How can a small binding domain grip a surface that is mostly polar? The site considered here, on the PUA-like domain of a protein annotated as ribosomal RNA small subunit methyltransferase E from a Pelagibacterales bacterium, consisted largely of strands and loops, with acidic side chains, amides and hydroxyls scattered among a few hydrophobic residues. Such groups are already well served by water, and a binder must offer them equally good partners.

The target sequence was: MSNIRLFFEKSLSLNLNSTLDKSQSHYLSKVMRINIGKSFSLFNQSGEWEAKVENIDKGIVEFLVIKKLRSANREKEIWLAFAPIN

The starting nanobody, a VHH of 118 residues, was: QVQLVEYGGGSVQAGGYLRLSCVASGSISSIFLMGWYRQAPGKERELVASITSRGRTNYADSVKGRFTISRDNAKNTVYLQMNSLKPEDTAVYYCAAHLYGSSGIDYWGQGTQVTVSS

A model of the two together, with the target as the first chain:
């Protein structure tokens, strides 16, 4: 599977156990057909993180953050070139 | 709707132990994760330990090897065994619940005071 990148509004940290909302869970599980044990990335203001699908239950993806891929400083360099204004 | 009630707080001398419990009631089938957070005066609330519905645990570095989180599914209760307590562990301890499909903590208990004297 190609690296899927999803925005995650709340805080991200190494070893975080959390879930995706219904819309993102549907996208990952049904549209992209990701399987348990596969990785995807989550990003926000803290940077980009690799997350692993731990389970899909009640249509909801459970994930574990397993490593940081890039820091906010590197993300800011890239974002300054391409970031939209919100 | 979920209600969380903490038990087991109190005062103890350094090197002692306490066991906290948190009983969950209401829509408990919706809970993905329960955990313990703590807040000392003048500090932000911080994660202490968490356990998922599948039994995966996570601990703050400051408590690893001293604290153990566990779950009794029959009683809908999560425990925090706190050993080798230090004055730095003094705080209000809050039970927390994270529901499936949310991105963070959805419910908090009222908190229970833990005081560790030297």
């Amino acid at each position: 599977m190609s690296n899927i990148r999803l925005f995650f509004e709340k805080s991200l940290s190494l070893n975080l156990n959390s879930t995706l909302d219904k819309s993102q869970s549907h996208y990952l599980s049904k549209v992209m057909r990701i399987n348990i044990g596969k990785s995807f990335s989550l990003f926000n203001q803290s940077g980009e993180w690799e997350a692993k699908v731990e389970n899909i239950d009640k249509g909801i993806v459970e994930f574990l953050v397993i490593k940081k891929l890039r820091s906010a400083n590197r993300e800011k360099e890239i974002w300054l070139a391409f970031a939209p204004i919100n | 709707q979920v209600q969380l009630v903490e038990y087991g707080g109190g005062s103890v001398q350094a090197g002692g132990y306490l066991r906290l419990s948190c009983v969950a009631s209401g829509s408990i089938s919706s809970i993905f994760l329960m955990g313990w957070y703590r807040q000392a005066p003048g500090k932000e609330r911080e994660l202490v330990a968490s356990i998922t519905s599948r039994g995966r645990t996570n601990y703050a570095d400051s408590v690893k090897g001293r604290f153990t989180i566990s779950r009794d599914n029959a009683k809908n209760t999560v425990y925090l065994q706190m050993n080798s307590l230090k004055p730095e562990d003094t705080a209000v301890y809050y039970c927390a619940a994270h529901l499936y499909g949310s991105s963070g903590i959805d419910y908090w208990g009222q908190g229970t005071q833990v005081t560790v004297s030297s």

Residues are numbered sequentially along each chain, not by an antibody scheme. All structures and binding outcomes described here were computed, and none was measured.

In the starting model, the binder's Phe32 in CDR1 lay across the target's Asn17, Ser18, Thr19 and Glu62. From CDR2, Arg54 and Arg56 paired with the target's Glu62 and Glu54, respectively, while CDR3 ran along Thr19 and reached Phe8 and Lys10. A script chose the mutations, and each candidate was compared with the baseline, the best design up to that point.

The first candidate, S29W+L33S+R56K, was expected to be a much weaker binder. In CDR1, Trp29 lost the backbone hydrogen bond that serine had made to the target's Lys58, and Ser33, like leucine, only grazed Asn17. Lys56 kept the salt bridge to the target's Glu54 but not arginine's packing on Leu64, and the binder's Asn58 released the backbone of Asn15. Preserving the charge had not preserved the contacts around it.

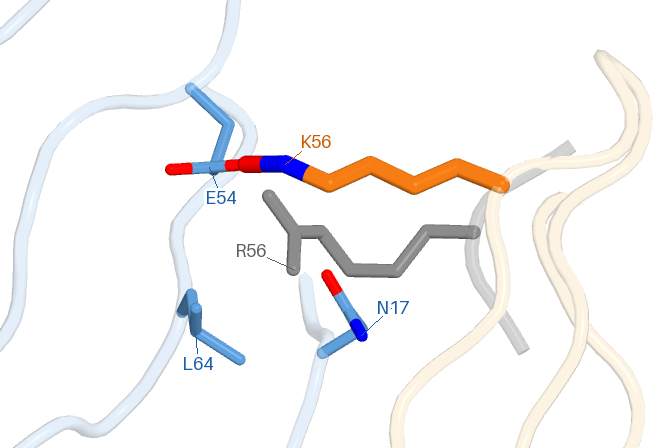
R56K is shown near the target's Asn17, Glu54 and Leu64, with the old side chain in gray, the new one in orange and target residues in blue. Each close-up shows one of several predicted models, with close polar atoms joined by dashes; the description keeps to bonds found in a majority of the models.

H98V+S103G, both in CDR3, scored below the baseline. Valine still rested against the target's Ser18 but could not form histidine's hydrogen bond. Gly103 exchanged packing on Phe8 and Lys10 for a backbone hydrogen bond to Thr19, while the binder's Ser102 lost its own bond to that residue. Gains elsewhere, including a salt bridge from Arg54 to the target's Asp57, apparently did not compensate.

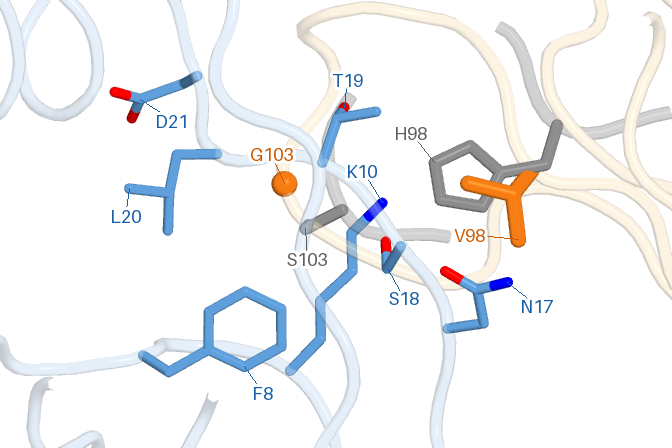
S103G and H98V are shown with the target's Phe8, Lys10 and Asn17 through Asp21.

Another CDR3 pair, S102D+D106E, was expected to reduce affinity sharply. Asp102 lost serine's backbone hydrogen bond to the target's Thr19, position 106 had no lasting partner before or after, and the binder's Ser103 came away from Lys10. In this setting the loop seemed to gain negative charge with nothing to satisfy it.

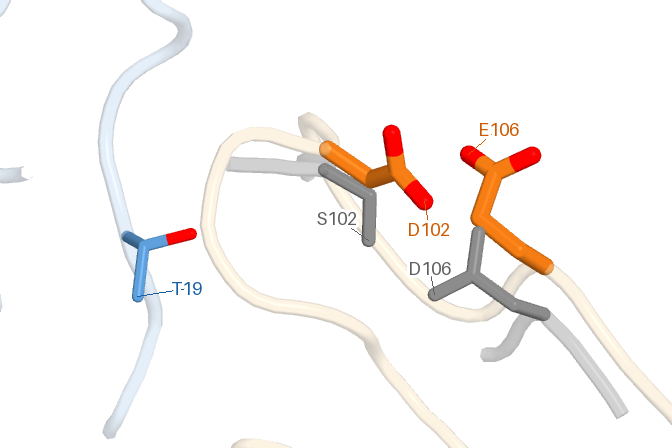
S102D and D106E are shown with the target's Thr19.

I28T+L33M+L99I was expected to enhance affinity and became the baseline. The mutated residues themselves did little: Thr28 in CDR1 made no stable contact, Met33 brushed the target's Leu16 as well as Asn17, and Ile99 in CDR3 remained at the fringe of Thr19. Elsewhere, the binder's framework Leu47 settled against Asn15, and Arg54 left Asn55 to pack on Glu62 and form a salt bridge with Asp57, although Asn58 and Ser103 each lost a contact. The benefit may have come indirectly, through the seating of the loops.

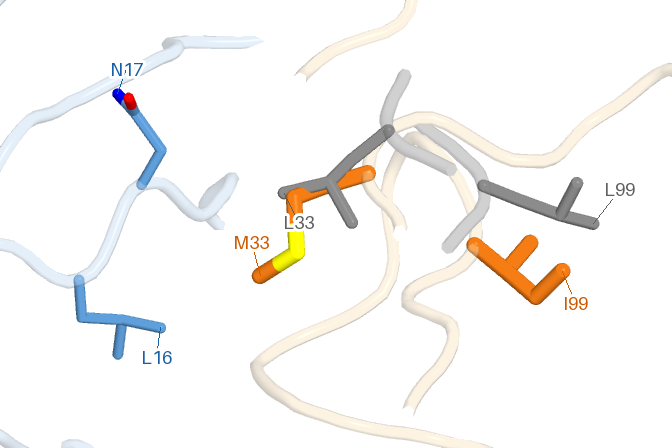
L33M and L99I are shown with the target's Leu16 and Asn17.

F32Y+Y100R was predicted to be a weaker binder than this new baseline. Tyr32 covered the same target residues as phenylalanine. In CDR3, Arg100 formed salt bridges with the target's Asp57 and Glu62 but gave up tyrosine's packing on Thr19, and the binder's Ser103 lost a hydrogen bond to the backbone of Asp21. Since Arg54 already engaged both carboxylates, another cation may have been worth less than the aromatic ring.

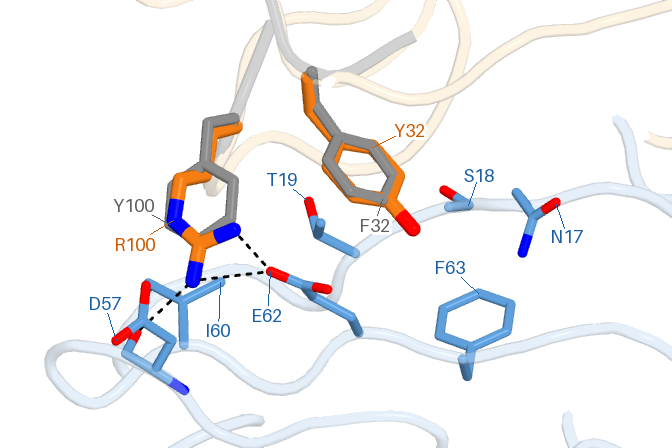
Y100R and F32Y are shown with the target's Asn17 to Thr19, Asp57, Ile60, Glu62 and Phe63.

The CDR3 candidate Y100D+S102T+S103Y scored far below the baseline. No reliable binding arrangement emerged, so new contacts could not be assigned. Tyr100 had packed on the target's Thr19, Ile60 and Glu62, and an aspartate would plausibly both remove that surface and face repulsion from Glu62 and Asp57. The other mutations altered residues that had held Thr19, Phe8 and Asp21.

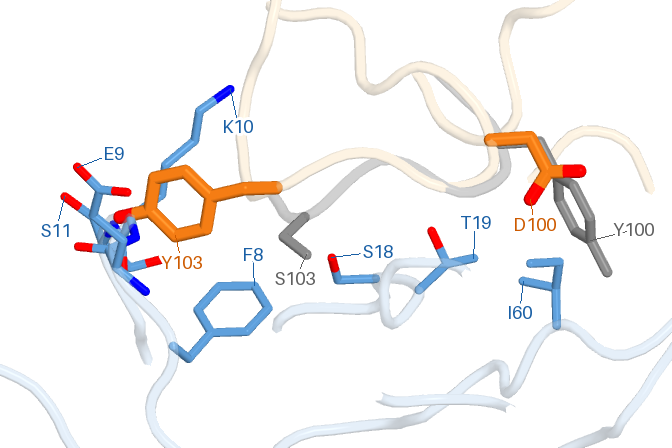
S103Y and Y100D are overlaid on the earlier design's pose, with the target's Phe8 to Ser11, Ser18, Thr19 and Ile60.

For F32Y+N58F+Y100R, a large loss of affinity was predicted. Tyr32 again kept its contacts, and Arg100 again paired with the target's Asp57 and Glu62. In CDR2, Phe58 replaced a hydrogen bond to the target's Asn17 with packing on Asn15, while the binder's Leu47 and Tyr59 both lost their hold on Asn15. Because F32Y+Y100R alone had fared less badly, the added ring probably deepened the loss by displacing its neighbours.

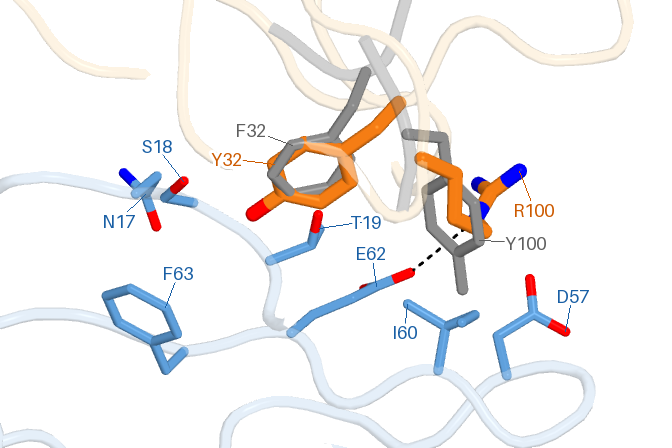
F32Y and Y100R are shown with the target's Asn17 to Thr19, Asp57, Ile60, Glu62 and Phe63.

M33Q+S102Q was also expected to bind much more weakly, and the model could not place it with confidence. Met33 had lightly touched the target's Leu16 and Asn17, and the backbone of Ser102 had bonded to Thr19. A polar amide may have suited the leucine poorly, but these modest contacts did not explain so large a drop.

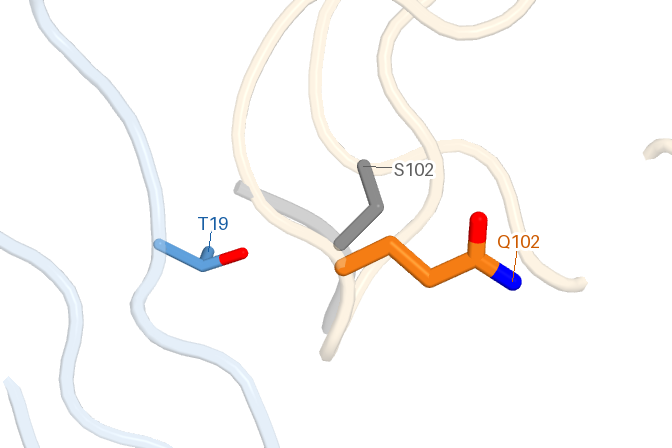
S102Q is shown with the target's Thr19.

S102D+D106E, now made in the I28T+L33M+L99I background, scored above the baseline and was carried forward. Asp102 moved its backbone hydrogen bond from the target's Thr19 to Lys10. Glu106 traded aspartate's salt bridge with Lys10 for packing on Lys10 and Ser11, and hydrogen-bonded to both the side chain and backbone of Ser11. The binder's His98 gained packing on Lys10 and Leu16 while releasing the Thr19 backbone, and Tyr100 shifted from Glu62 toward Asp57. The same pair had failed when position 106 lacked a partner, which suggests that the longer glutamate helped only once the loop lay within reach of Ser11.

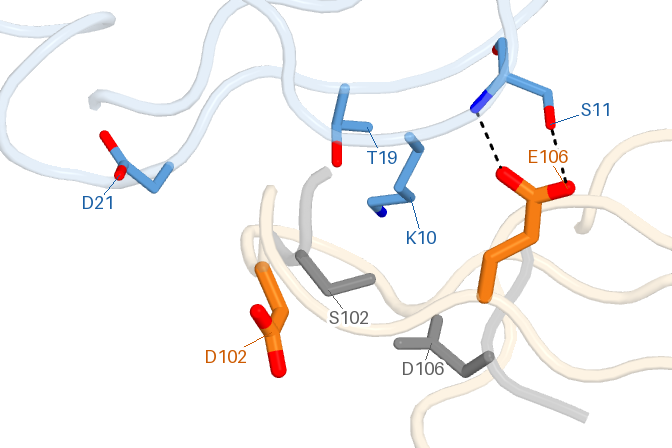
S102D and D106E are shown with the target's Lys10, Ser11, Thr19 and Asp21.

R54H+G104E was expected to reduce affinity greatly. Arg54 had formed salt bridges with the target's Asp57 and Glu62, whereas the shorter, largely neutral histidine managed only a hydrogen bond to Glu62. In CDR3, Glu104 pressed a negative charge against the target's Glu9, which glycine had merely skimmed. Both mutations probably worsened the electrostatic match.

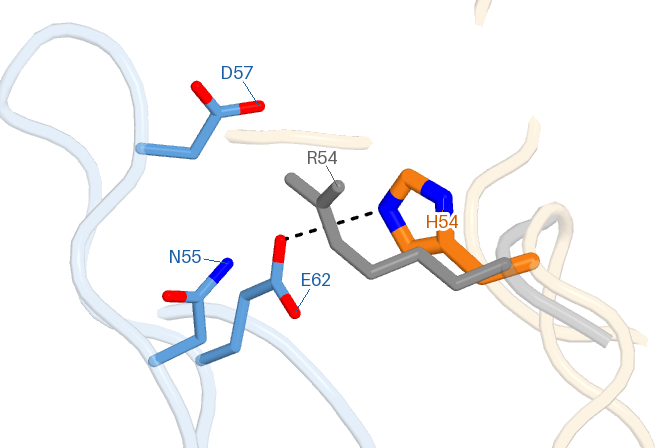
R54H is shown with the target's Asn55, Asp57 and Glu62.

F32Y+R54A+N58H scored far below the baseline and yielded no dependable model of the complex. Alanine could not reproduce the salt bridges from Arg54 to the target's Asp57 and Glu62, a likely cause. However, Phe32, which covered Ser18, Thr19 and Glu62, and Asn58, by then only in light contact, had changed too.

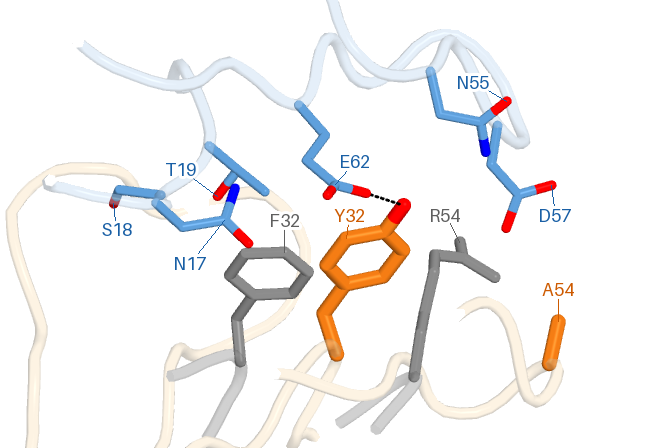
F32Y and R54A are shown with the target's Asn17 to Thr19, Asn55, Asp57 and Glu62.

M33F+I105V was expected to be a stronger binder and became the baseline. Phe33 packed against the target's Leu16, which methionine had only brushed, and the binder's Tyr100 regained its packing on Glu62. Val105 in CDR3 lost the backbone hydrogen bond that isoleucine had made to Lys10. Burying a leucine under an aromatic ring was a plausible source of the gain, although neither mutation was tried alone.

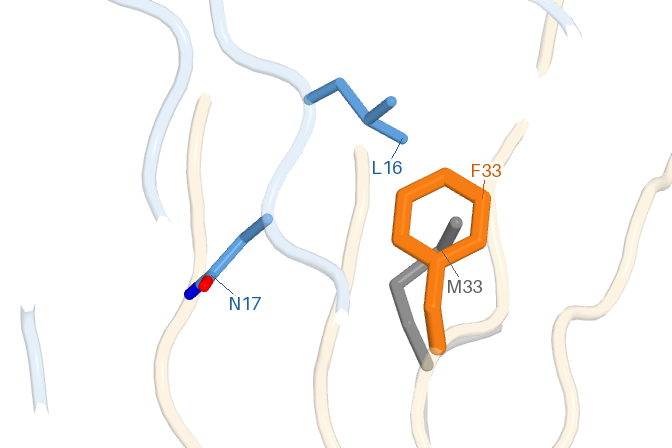
M33F is shown with the target's Leu16 and Asn17.

R56Q+G104R left the predicted affinity about the same and was not adopted. Gln56 exchanged the salt bridge with the target's Glu54 for a hydrogen bond to Asn17, while Arg104 packed against Glu9 and paired with its charge. The gains and losses may have cancelled, or these ion pairs may simply have contributed little.

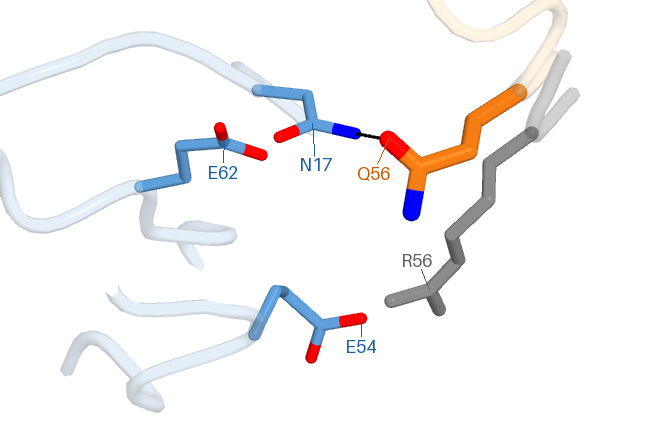
R56Q is shown with the target's Asn17, Glu54 and Glu62.

G101D+G104R scored below the baseline. Arg104 again paired with the target's Glu9, and Asp101 kept glycine's backbone hydrogen bond to Thr19 while adding contact with Ile60. The binder's Tyr100, however, lost its packing on Glu62. Despite new contacts elsewhere, a carboxylate beside hydrophobic Ile60 may have been costly to strip of water.

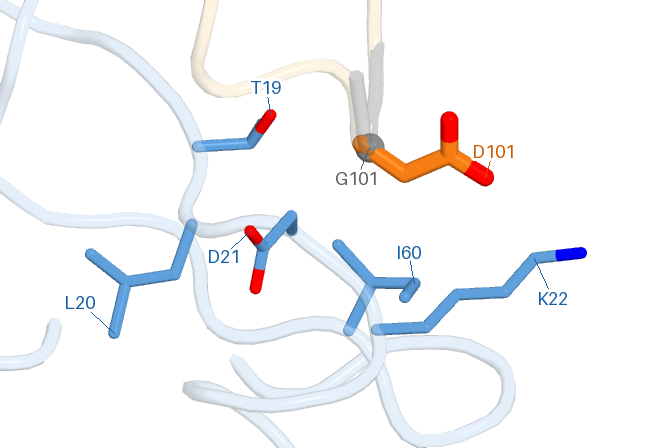
G101D is shown with the target's Thr19 to Lys22 and Ile60.

Though chemically conservative, F32L+R56K was predicted to weaken binding greatly, and no trustworthy pose was found. Leucine lacked the flat face that Phe32 had laid over the target's Ser18, Thr19 and Glu62. Lysine could in principle still pair with Glu54, so suspicion fell on the lost ring, but R56K had also appeared in an earlier, much poorer candidate.

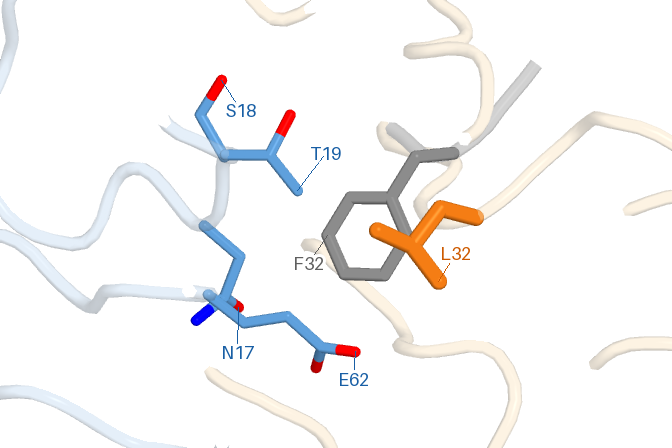
F32L is shown with the target's Asn17, Ser18, Thr19 and Glu62.

R54P+Y100F+S103P was expected to be a far weaker binder, and its pose shifted. Pro54 and Phe100 abandoned the region around the target's Asp57 and Glu62 and only grazed Ser23, while Pro103 lay on Ile4 instead of Asp21. The binder's Tyr59 and Glu106 lost their contacts with the Asn15 backbone and Ser11. Removing a charge and a hydroxyl while constraining the loops with proline probably undid the original fit.

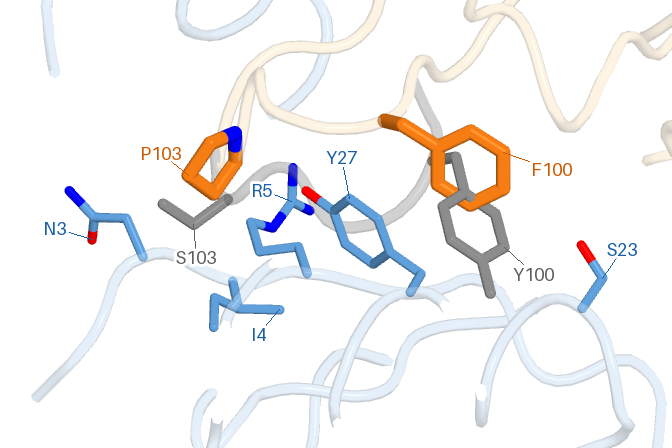
Y100F and S103P are shown with the old binder overlaid on the new pose, near the target's Asn3, Ile4, Arg5, Ser23 and Tyr27.

R54Y+G101R+S103P scored far below the baseline, with no credible placement on the target. Tyrosine could not replace the charge of Arg54 between the target's Asp57 and Glu62. Arginine at 101 and proline at 103 may also have distorted the CDR3 segment that had held Thr19 and Asp21.

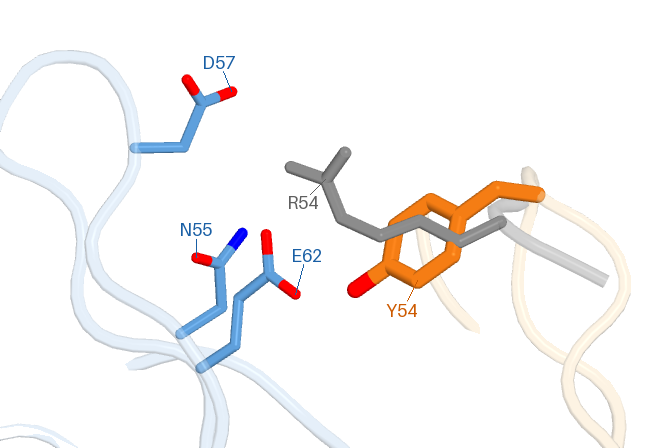
R54Y is overlaid on the earlier design's pose, with the target's Asn55, Asp57 and Glu62.

The best design overall therefore carried I28T+L33F+L99I+S102D+I105V+D106E. It had a confidently modelled interface and was expected to be a much stronger binder than the starting nanobody.

Its sequence was: QVQLVEYGGGSVQAGGYLRLSCVASGSTSSIFFMGWYRQAPGKERELVASITSRGRTNYADSVKGRFTISRDNAKNTVYLQMNSLKPEDTAVYYCAAHIYGDSGVEYWGQGTQVTVSS

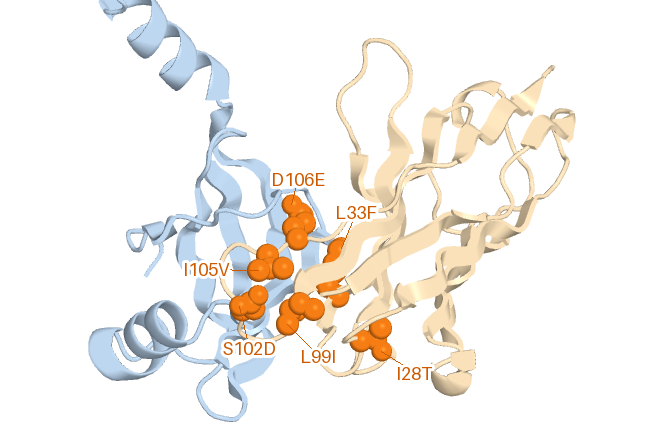
The whole final complex is shown with the target in pale blue, the binder in pale orange and side chains that differ from the start as orange spheres.

The predictions favored a binder with arginine at 54, spanning the target's Asp57 and Glu62, and aromatic rings nearby: Phe32 over Ser18, Thr19 and Glu62, and Tyr100 over Thr19, Ile60 and Glu62. Every candidate that replaced one of these scored lower, though always with other mutations present. The target's Leu16 was best served by a hydrophobic residue at binder position 33, with phenylalanine in the best design. Along CDR3, the preferred arrangement had His98 hydrogen-bonded to the target's Ser18, the Gly101 backbone to Thr19, the Asp102 backbone to Lys10, and Glu106 to Ser11, with that acidic pair helping only in a suitable background. Arg56 paired with the target's Glu54 but appeared more negotiable.

The predictions disfavored candidates with acidic residues at binder positions 100, 101 or 104, polar residues at 33, a ring at 58, or proline at 54 or 103. Additional salt bridges brought no evident gain when they came at the expense of existing contacts, and the better designs combined charge pairing with close packing and backbone hydrogen bonds.